Minibinder design against RNA polymerase subunit sigma-70

The target is RNA polymerase subunit sigma-70 from Eubacteriales, possibly a single domain of it.

Target sequence: MNRKDCLVQYAALKAEIIQIMQEISKLSDAPAHFASDSVLASPAHEPYENRPIPIRGNVQDAEIQRETQQLVKKYHDMLIQLYREKNAAEDFLETVSNPIDRVILRGYYMDGRSWRDVAANLSESSGRDYSEDAVRMRAKRFLEKA

Starting binder sequence: MSESRRALIEAFEAVLQQSQEAFDSLLVEYEAARDSGEAPPRTLRRFEKNLDAMEEAIDSIQAMIRQLAQ

Here is the predicted structure of the unmutated complex.
């Protein structure tokens, strides 16, 4: 069963799409951040391995249209896949019976929070003291068994 | 507006039209499966999730076009 893979795949897709949005921003001469979607406006982790290939830095006006069409098509295809993975990740999280595990996994993988922020938020909401290391190890142990 | 921004708007409008056509086609498939009464529930749910994902992507592309056109 690869249900834990949907969390990792969602986080990776989100990071890749944000990098593509940054390249689109460069082409448009618009502000670096112009995400209008709440999903894409939230933080993402840096990709670990398969980063998108940047648009060539020598884009000429005559070449811009072809490269732009390719970039926008890649963005569109990845955006559809992102929402599919989001749905799969939400379905997986609904199968997680322990609410503490759900909060930890959602905070890190879906919301893009650091392990430190996950621990702080969980400590505040639960009234117990959770360290960064404790939440990270708890998530690791859960996903190894899932 | 710059030539790059105009090219981006045109590219997004093209994929938007393609996405809307694909959504309409998938919707017809879904309605046929639903109305047949023979599709398994998990098949209908898979259709619904795909339609929802396409709709979210379409909404995001429309918002991008509006932002670029400002």
């Amino acid at each position: 069963m690869n249900r834990k893979d949907c969390l990792v795949q969602y986080a990776a897709l989100k990071a890749e799409i944000i990098q593509i949005m940054q390249e689109i921003s460069k082409l448009s001469d618009a502000p670096a951040h112009f995400a209008s979607d709440s999903v894409l406006a939230s933080p993402a982790h840096e990709p670990y391995e398969n980063r998108p290939i940047p648009i060539r830095g020598n884009v000429q006006d005559a070449e811009i249209q072809r490269e732009t069409q390719q970039l926008v098509k890649k963005y569109h295809d990845m955006l559809i896949q992102l929402y599919r993975e989001k749905n799969a990740a939400e379905d997986f999280l609904e199968t997680v019976s322990n609410p503490i595990d759900r909060v930890i996994l959602r905070g890190y993988y879906m919301d893009g929070r650091s392990w430190r922020d996950v621990a702080a938020n969980l400590s505040e909401s639960s009234g117990r003291d959770y360290s960064e290391d404790a939440v990270r190890m708890r998530a690791k142990r859960f996903l190894e068994k899932a | 507006m710059s030539e790059s921004r105009r090219a981006l708007i045109e590219a997004f409008e093209a994929v938007l039209q393609q996405s809307q056509e694909a959504f309409d086609s998938l919707l017809v498939e879904y309605e046929a499966a639903r109305d047949s009464g023979e599709a398994p529930p998990r098949t209908l749910r898979r259709f619904e999730k795909n339609l929802d994902a396409m709709e979210e992507a379409i909404d995001s592309i429309q918002a991008m076009i509006r932002q670029l056109a400002q």

All structures and binding outcomes described here come from computational prediction, and none has been measured.

With p.Leu8Asp in the binder's first helix, the modelled interface deteriorates sharply. Leu8 lies against the target's Ile24, Leu27, Ser28 and Thr68, whereas the Asp variant cannot be placed on the target with confidence. A carboxylate in this largely nonpolar patch would probably shed water without finding a compensating charge. The starting design remains the parent, the best design so far, on which each new variant is built.

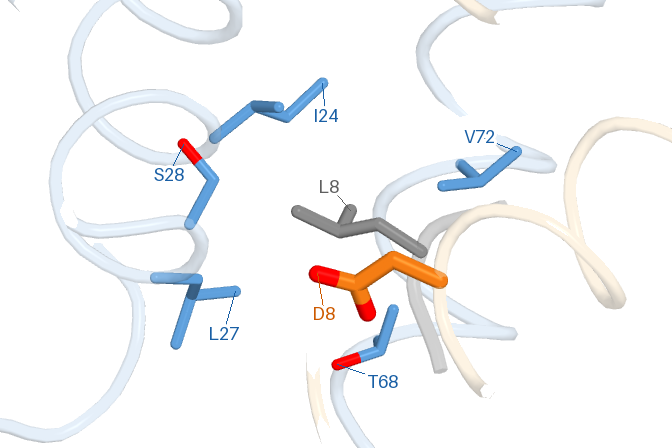
The p.Leu8Asp variant laid onto the parent's pose near target Ile24, Leu27, Ser28, Thr68 and Val72, with the old side chain gray, the new one orange and target residues blue. Each close-up shows one of several predicted models, with close polar atoms joined by dashes; only those that persist from model to model count as bonds in the text.

The change p.Arg5Glu makes the design far less likely to bind, by the model. Arg5, also in the first helix, only grazes the target from Leu27 to Ala30, yet with Glu no reliable binding arrangement emerges. Such light contact does not explain so large a loss, although the reversed charge may be repelled by the target's Asp29. Arg5 stays.

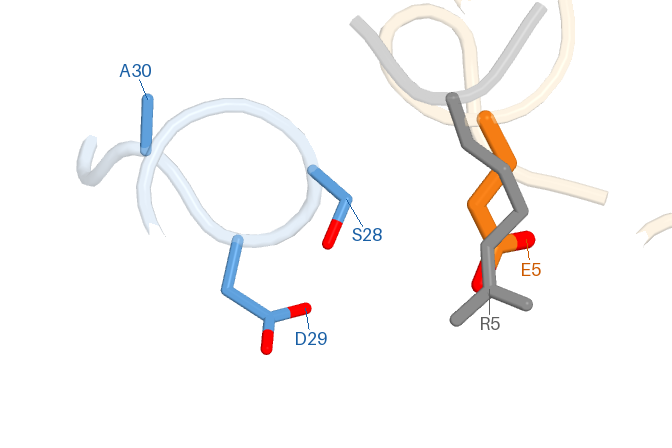
The p.Arg5Glu site beside target Ser28, Asp29 and Ala30.

In the second helix, p.Ala53Leu leaves the modelled interaction much weaker. Ala53 rests against the target's Tyr83 and Arg84, and the Leu variant has no dependable predicted position on the target. The likely reason is that the helices approach closely here, with room for a methyl group but little more. The parent keeps Ala53.

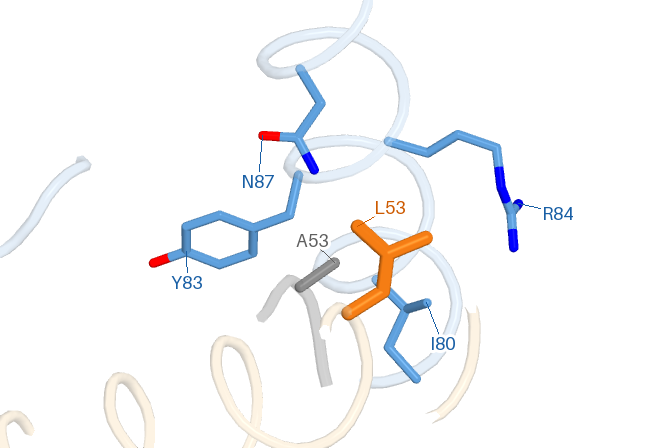
The p.Ala53Leu site among target Ile80, Tyr83, Arg84 and Asn87.

With p.Asn50Glu, one turn earlier in that helix, the modelled interface improves greatly. Asn50 forms a hydrogen bond with the target's Arg84, and Glu turns this into a salt bridge, plausibly a better match for the positive guanidinium group. Elsewhere, the binder's Arg5 gains a hydrogen bond to the backbone of target Ser28, and its Ser60 gains one to target Tyr83. This variant becomes the parent.

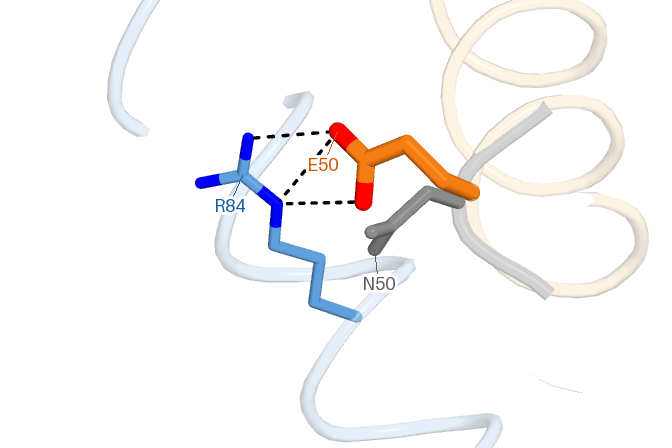
The p.Asn50Glu site facing target Arg84.

The modelled interaction gets much weaker with p.Ala57Tyr. Ala57, in the second helix, touches the target's Leu79 and Ile80. Tyr keeps those contacts, reaches target Tyr83 and both touches and hydrogen bonds to target His76. However, the binder loses hydrogen bonds from Ser19 to His76, from Arg5 to the Ser28 backbone and from the Lys49 backbone to Asn87. The bulky ring seems to gain its own contacts by unsettling others across the interface, and it is not kept.

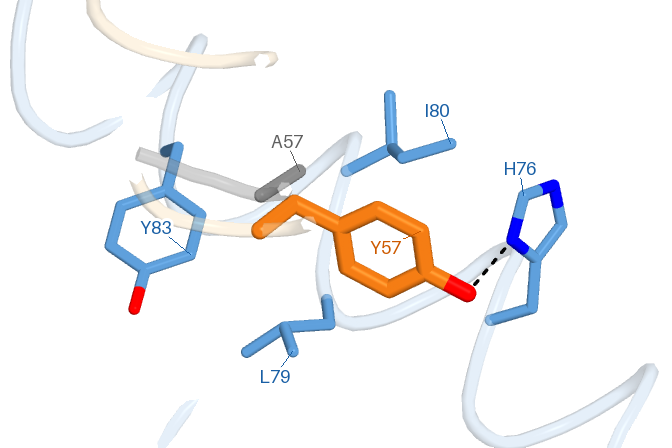
The p.Ala57Tyr site with target His76, Leu79, Ile80 and Tyr83.

The variant p.Glu56Asn is more likely to bind than its parent, by the model. Both side chains lie against the target's Tyr83 from the second helix, and the binder's Met54 now also meets target Ile80. A shorter, neutral side chain may sit more comfortably beside the aromatic ring, but the contacts change too little to establish a cause. Asn56 is carried forward alongside Glu50.

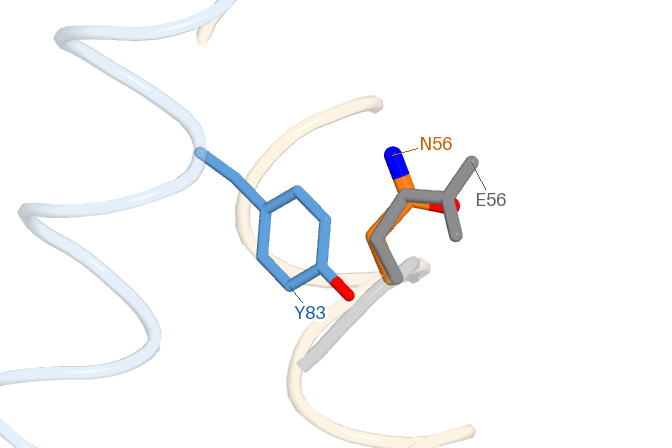
The p.Glu56Asn site next to target Tyr83.

Under p.Glu50Phe, the modelled interface deteriorates severely. The parent's Glu50 pairs with the target's Arg84, while the Phe variant yields no trustworthy complex. An aromatic ring can stack against arginine in some settings, but here it apparently cannot replace a charged partner. Glu50 is retained.

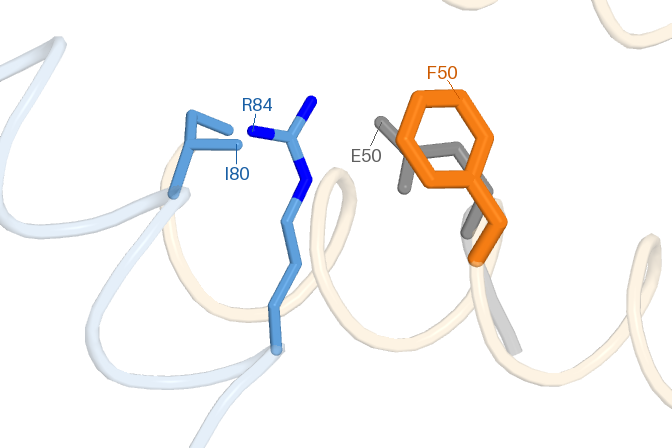
The p.Glu50Phe variant laid onto the parent's pose near target Ile80 and Arg84.

For p.Ala53Met, the modelled interaction is weaker. Met still touches the target's Tyr83 but loses the contact that Ala makes with Arg84. A few contacts appear elsewhere, while the binder's Leu8, Met54 and Ala57 part from target Ile24, Ile80 and Leu79, respectively. As with Leu, the site appears too tight for a large side chain, though flexible Met may be easier to accommodate. The parent is unchanged.

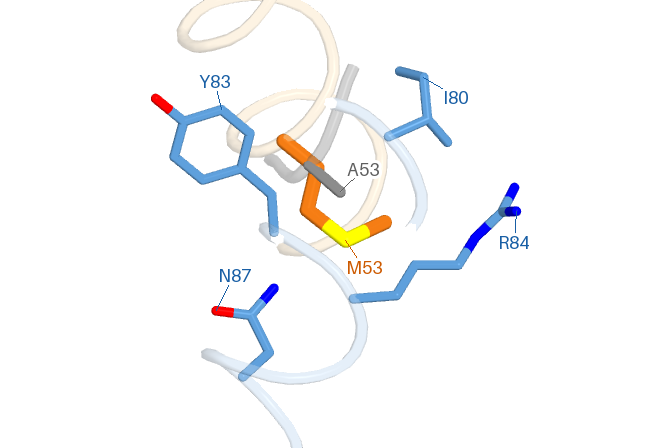
The p.Ala53Met site among target Ile80, Tyr83, Arg84 and Asn87.

The change p.Lys49Arg leaves the modelled interface about as good as before. From the second helix, either residue forms a salt bridge with the target's Asp91, and Arg also leans against Asn87. The binder's Met64 picks up target Ile24 as its Met54 loses target Ile80. The shared positive charge probably makes the two interchangeable, and Lys49 stays.

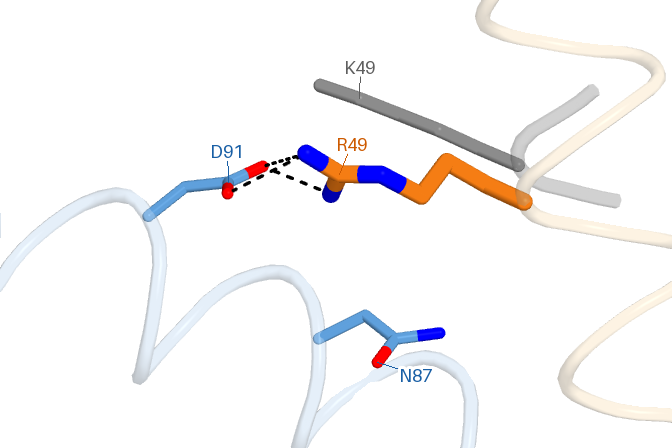
The p.Lys49Arg site with target Asn87 and Asp91.

When p.Ala57Tyr is made in the parent that now carries Asn56, the modelled interface deteriorates. Tyr again keeps Ala's contacts with the target's Leu79 and Ile80 and adds contact and a hydrogen bond with His76. The binder's Val15 and Ser19 both lose their hold on His76, and its Met54 leaves Ile80. In both backgrounds, then, the ring appears to compete with the first helix for the same histidine. The change is dropped.

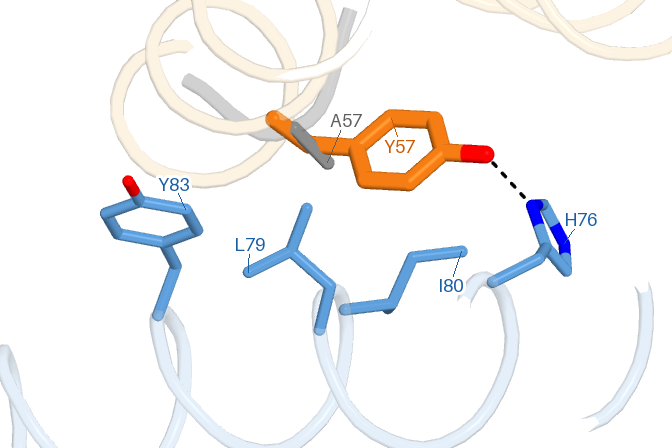
The p.Ala57Tyr site in the Asn56 background, with target His76, Leu79, Ile80 and Tyr83.

With p.Glu50Ile, the design is far less likely to bind, by the model. The salt bridge to the target's Arg84 disappears, Ile makes no consistent contact with the target, and the binder's Met64 loses target Met21. Taken with the Asn and Phe results, this suggests that position 50 needs a polar partner for the arginine, preferably an acidic one. The parent keeps Glu.

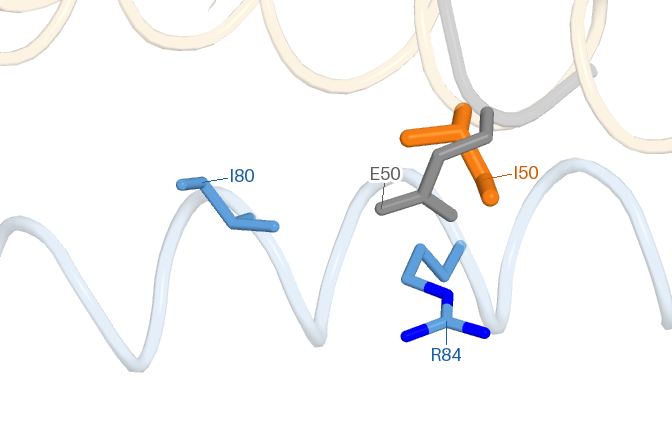
The p.Glu50Ile site near target Ile80 and Arg84.

The modelled interaction gets stronger with p.Phe12Leu + p.Ala57Val. In the first helix, Leu12 keeps Phe's contacts with the target's Val72 and Tyr75 but no longer reaches Ile24. Val57 covers target Leu79 and Ile80, as Ala did. The binder's Ser4, Met64 and Leu68 gain contacts with target Leu27, Tyr75 and Ile24, respectively, while its Ala53, Met54 and Ile61 lose Arg84, Ile80 and His76. Smaller Leu may let the helices settle differently, and Val may fill space without Tyr's crowding, but neither change is tested alone, so the credit belongs to the pair. Both pass into the new parent.

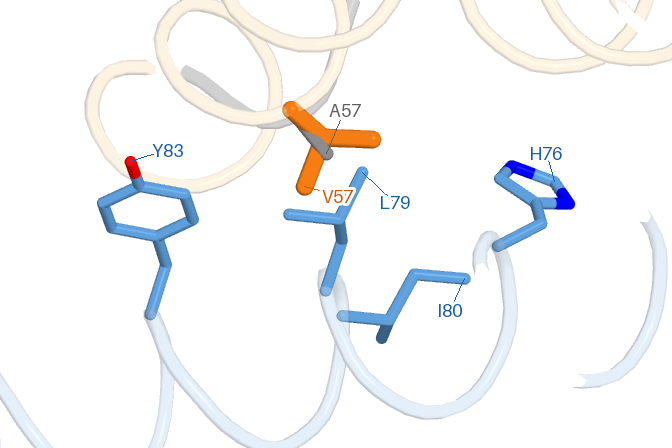
The p.Ala57Val site of the paired variant, with target His76, Leu79, Ile80 and Tyr83.

Combining p.Glu3Arg + p.Val15Ala, both in the first helix, makes no appreciable difference to the modelled interface. Glu3 sits near the like charge of the target's Asp61, and Arg forms a salt bridge there while keeping contact with Ile64. Ala15 still touches target His76 but loses Val's contact with Val72, and the binder's Ile61 regains His76. A gain and a loss may cancel, or both may be minor. Neither change is kept.

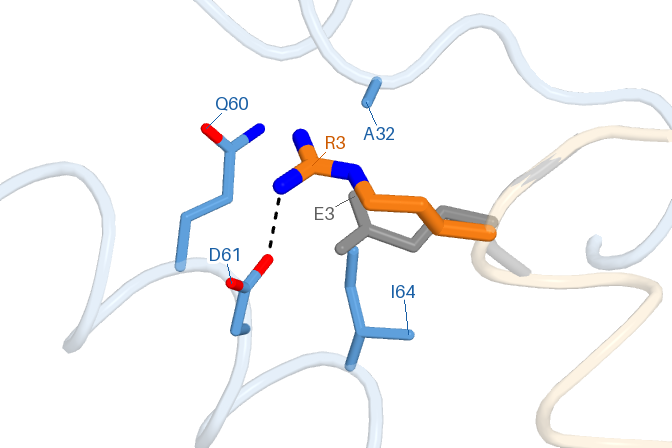
The p.Glu3Arg site with target Ala32, Gln60, Asp61 and Ile64.

The variant p.Ala11Asn + p.Leu44Ile is about as likely to bind as the parent, by the model. In the first helix, Asn11 preserves Ala's contacts with the target's Gln69 and Val72 and adds a hydrogen bond to Thr68. Position 44, in the second helix, has no lasting contact with the target as either Leu or Ile. The parent stays as it is.

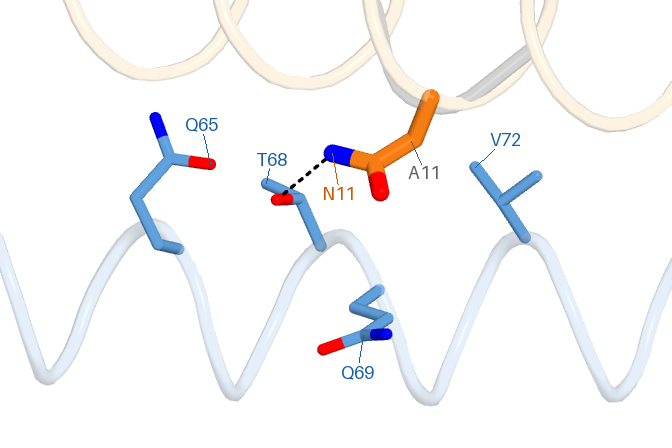
The p.Ala11Asn site with target Gln65, Thr68, Gln69 and Val72.

With p.Glu3Arg + p.Gln18Glu, the modelled interaction holds steady. Arg3 again replaces the like-charge pairing with a salt bridge to the target's Asp61, and position 18 in the first helix only brushes target His76 as either Gln or Glu. Since neither pair containing Arg3 brings a gain, this bridge near the end of the helix probably counts for little, perhaps because it is exposed to water. The changes are not adopted.

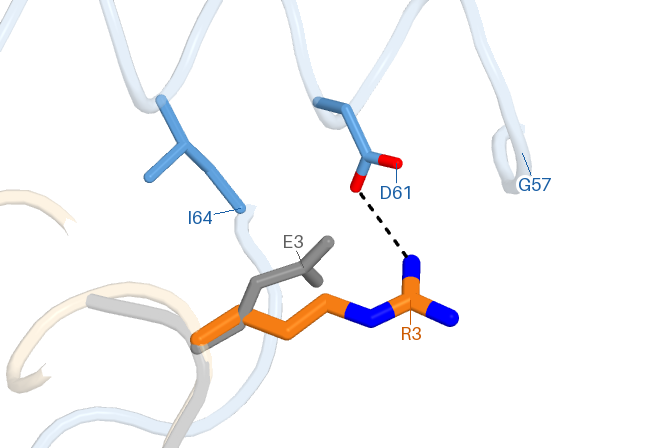
The p.Glu3Arg site with target Gly57, Asp61 and Ile64.

On its own, p.Ala11Asn leaves the modelled interface essentially unchanged. The hydrogen bond to the target's Thr68 returns, and the Gln69 and Val72 contacts persist. The new bond may only repay the cost of taking the amide out of water. The result also suggests that Ile44 hid no substantial effect in the earlier pair. Ala11 remains.

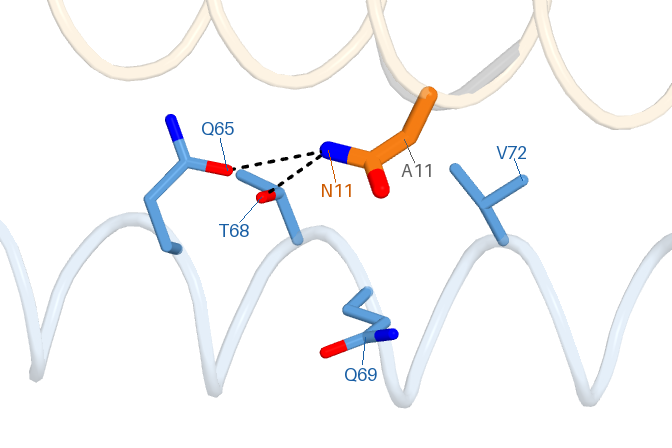
The p.Ala11Asn site as a single change, with target Gln65, Thr68, Gln69 and Val72.

The modelled interaction is neither clearly stronger nor weaker with p.Ser4Thr. At the start of the first helix, both residues touch the target's Leu27, and the extra methyl group finds no new partner. The parent keeps Ser4.

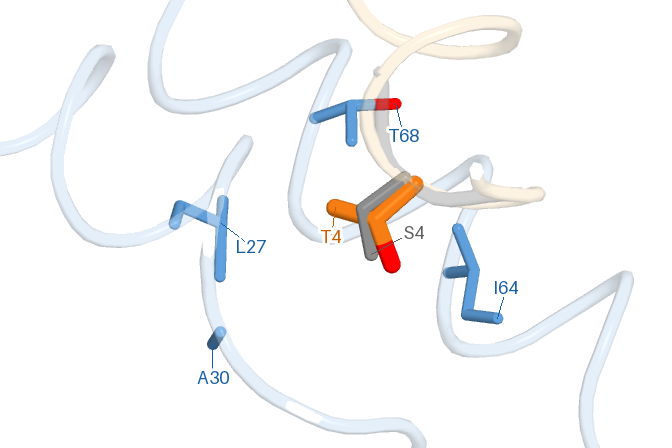
The p.Ser4Thr site with target Leu27, Ala30, Ile64 and Thr68.

The best design overall is p.Phe12Leu + p.Asn50Glu + p.Glu56Asn + p.Ala57Val. Its interface is predicted with confidence, and by the model it is far more likely to bind than the starting design.

Final binder sequence: MSESRRALIEALEAVLQQSQEAFDSLLVEYEAARDSGEAPPRTLRRFEKELDAMENVIDSIQAMIRQLAQ

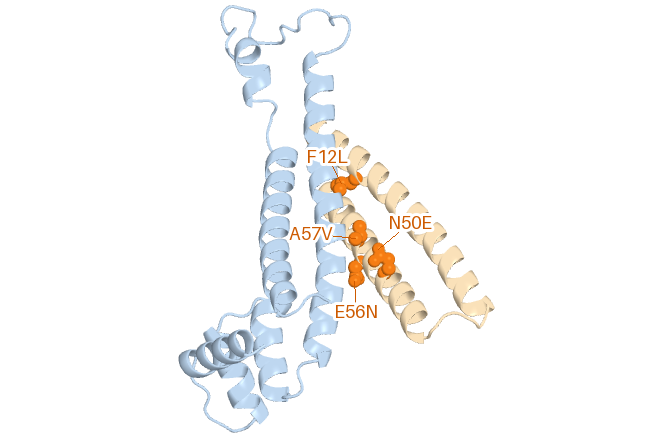
The whole final complex, with the target pale blue, the binder pale orange and the side chains that differ from the start shown as orange spheres.

Against this target, the predictions favor two helices that cover a largely nonpolar surface, with charged partners at one end. Binder position 8 suits a hydrophobic side chain such as Leu, facing target Ile24 and Leu27. Leu12 against Val72 and Tyr75, and Val57 against Leu79 and Ile80, are favored as a pair. The binder's Met64 and Leu68 extend this cover around target Ile24, and its Ser19 and Ser60 hydrogen bond to target His76 and Tyr83, though these four positions are not varied.

The clearest predicted preference is for Glu at binder position 50, opposite target Arg84. Beside target Tyr83, the model favors small Ala at 53 and Asn over Glu at 56. Lys and Arg serve equally at 49, opposite target Asp91, and Arg is preferred to Glu at 5, where it bridges to target Asp29 in the final design.

The predictions argue against acidic residues at binder positions 5 and 8, nonpolar residues at 50, large side chains at 53 and Tyr at 57. Added polar contacts from positions 3 and 11 bring no evident predicted benefit, so a new contact is best judged by how the whole modelled interface responds.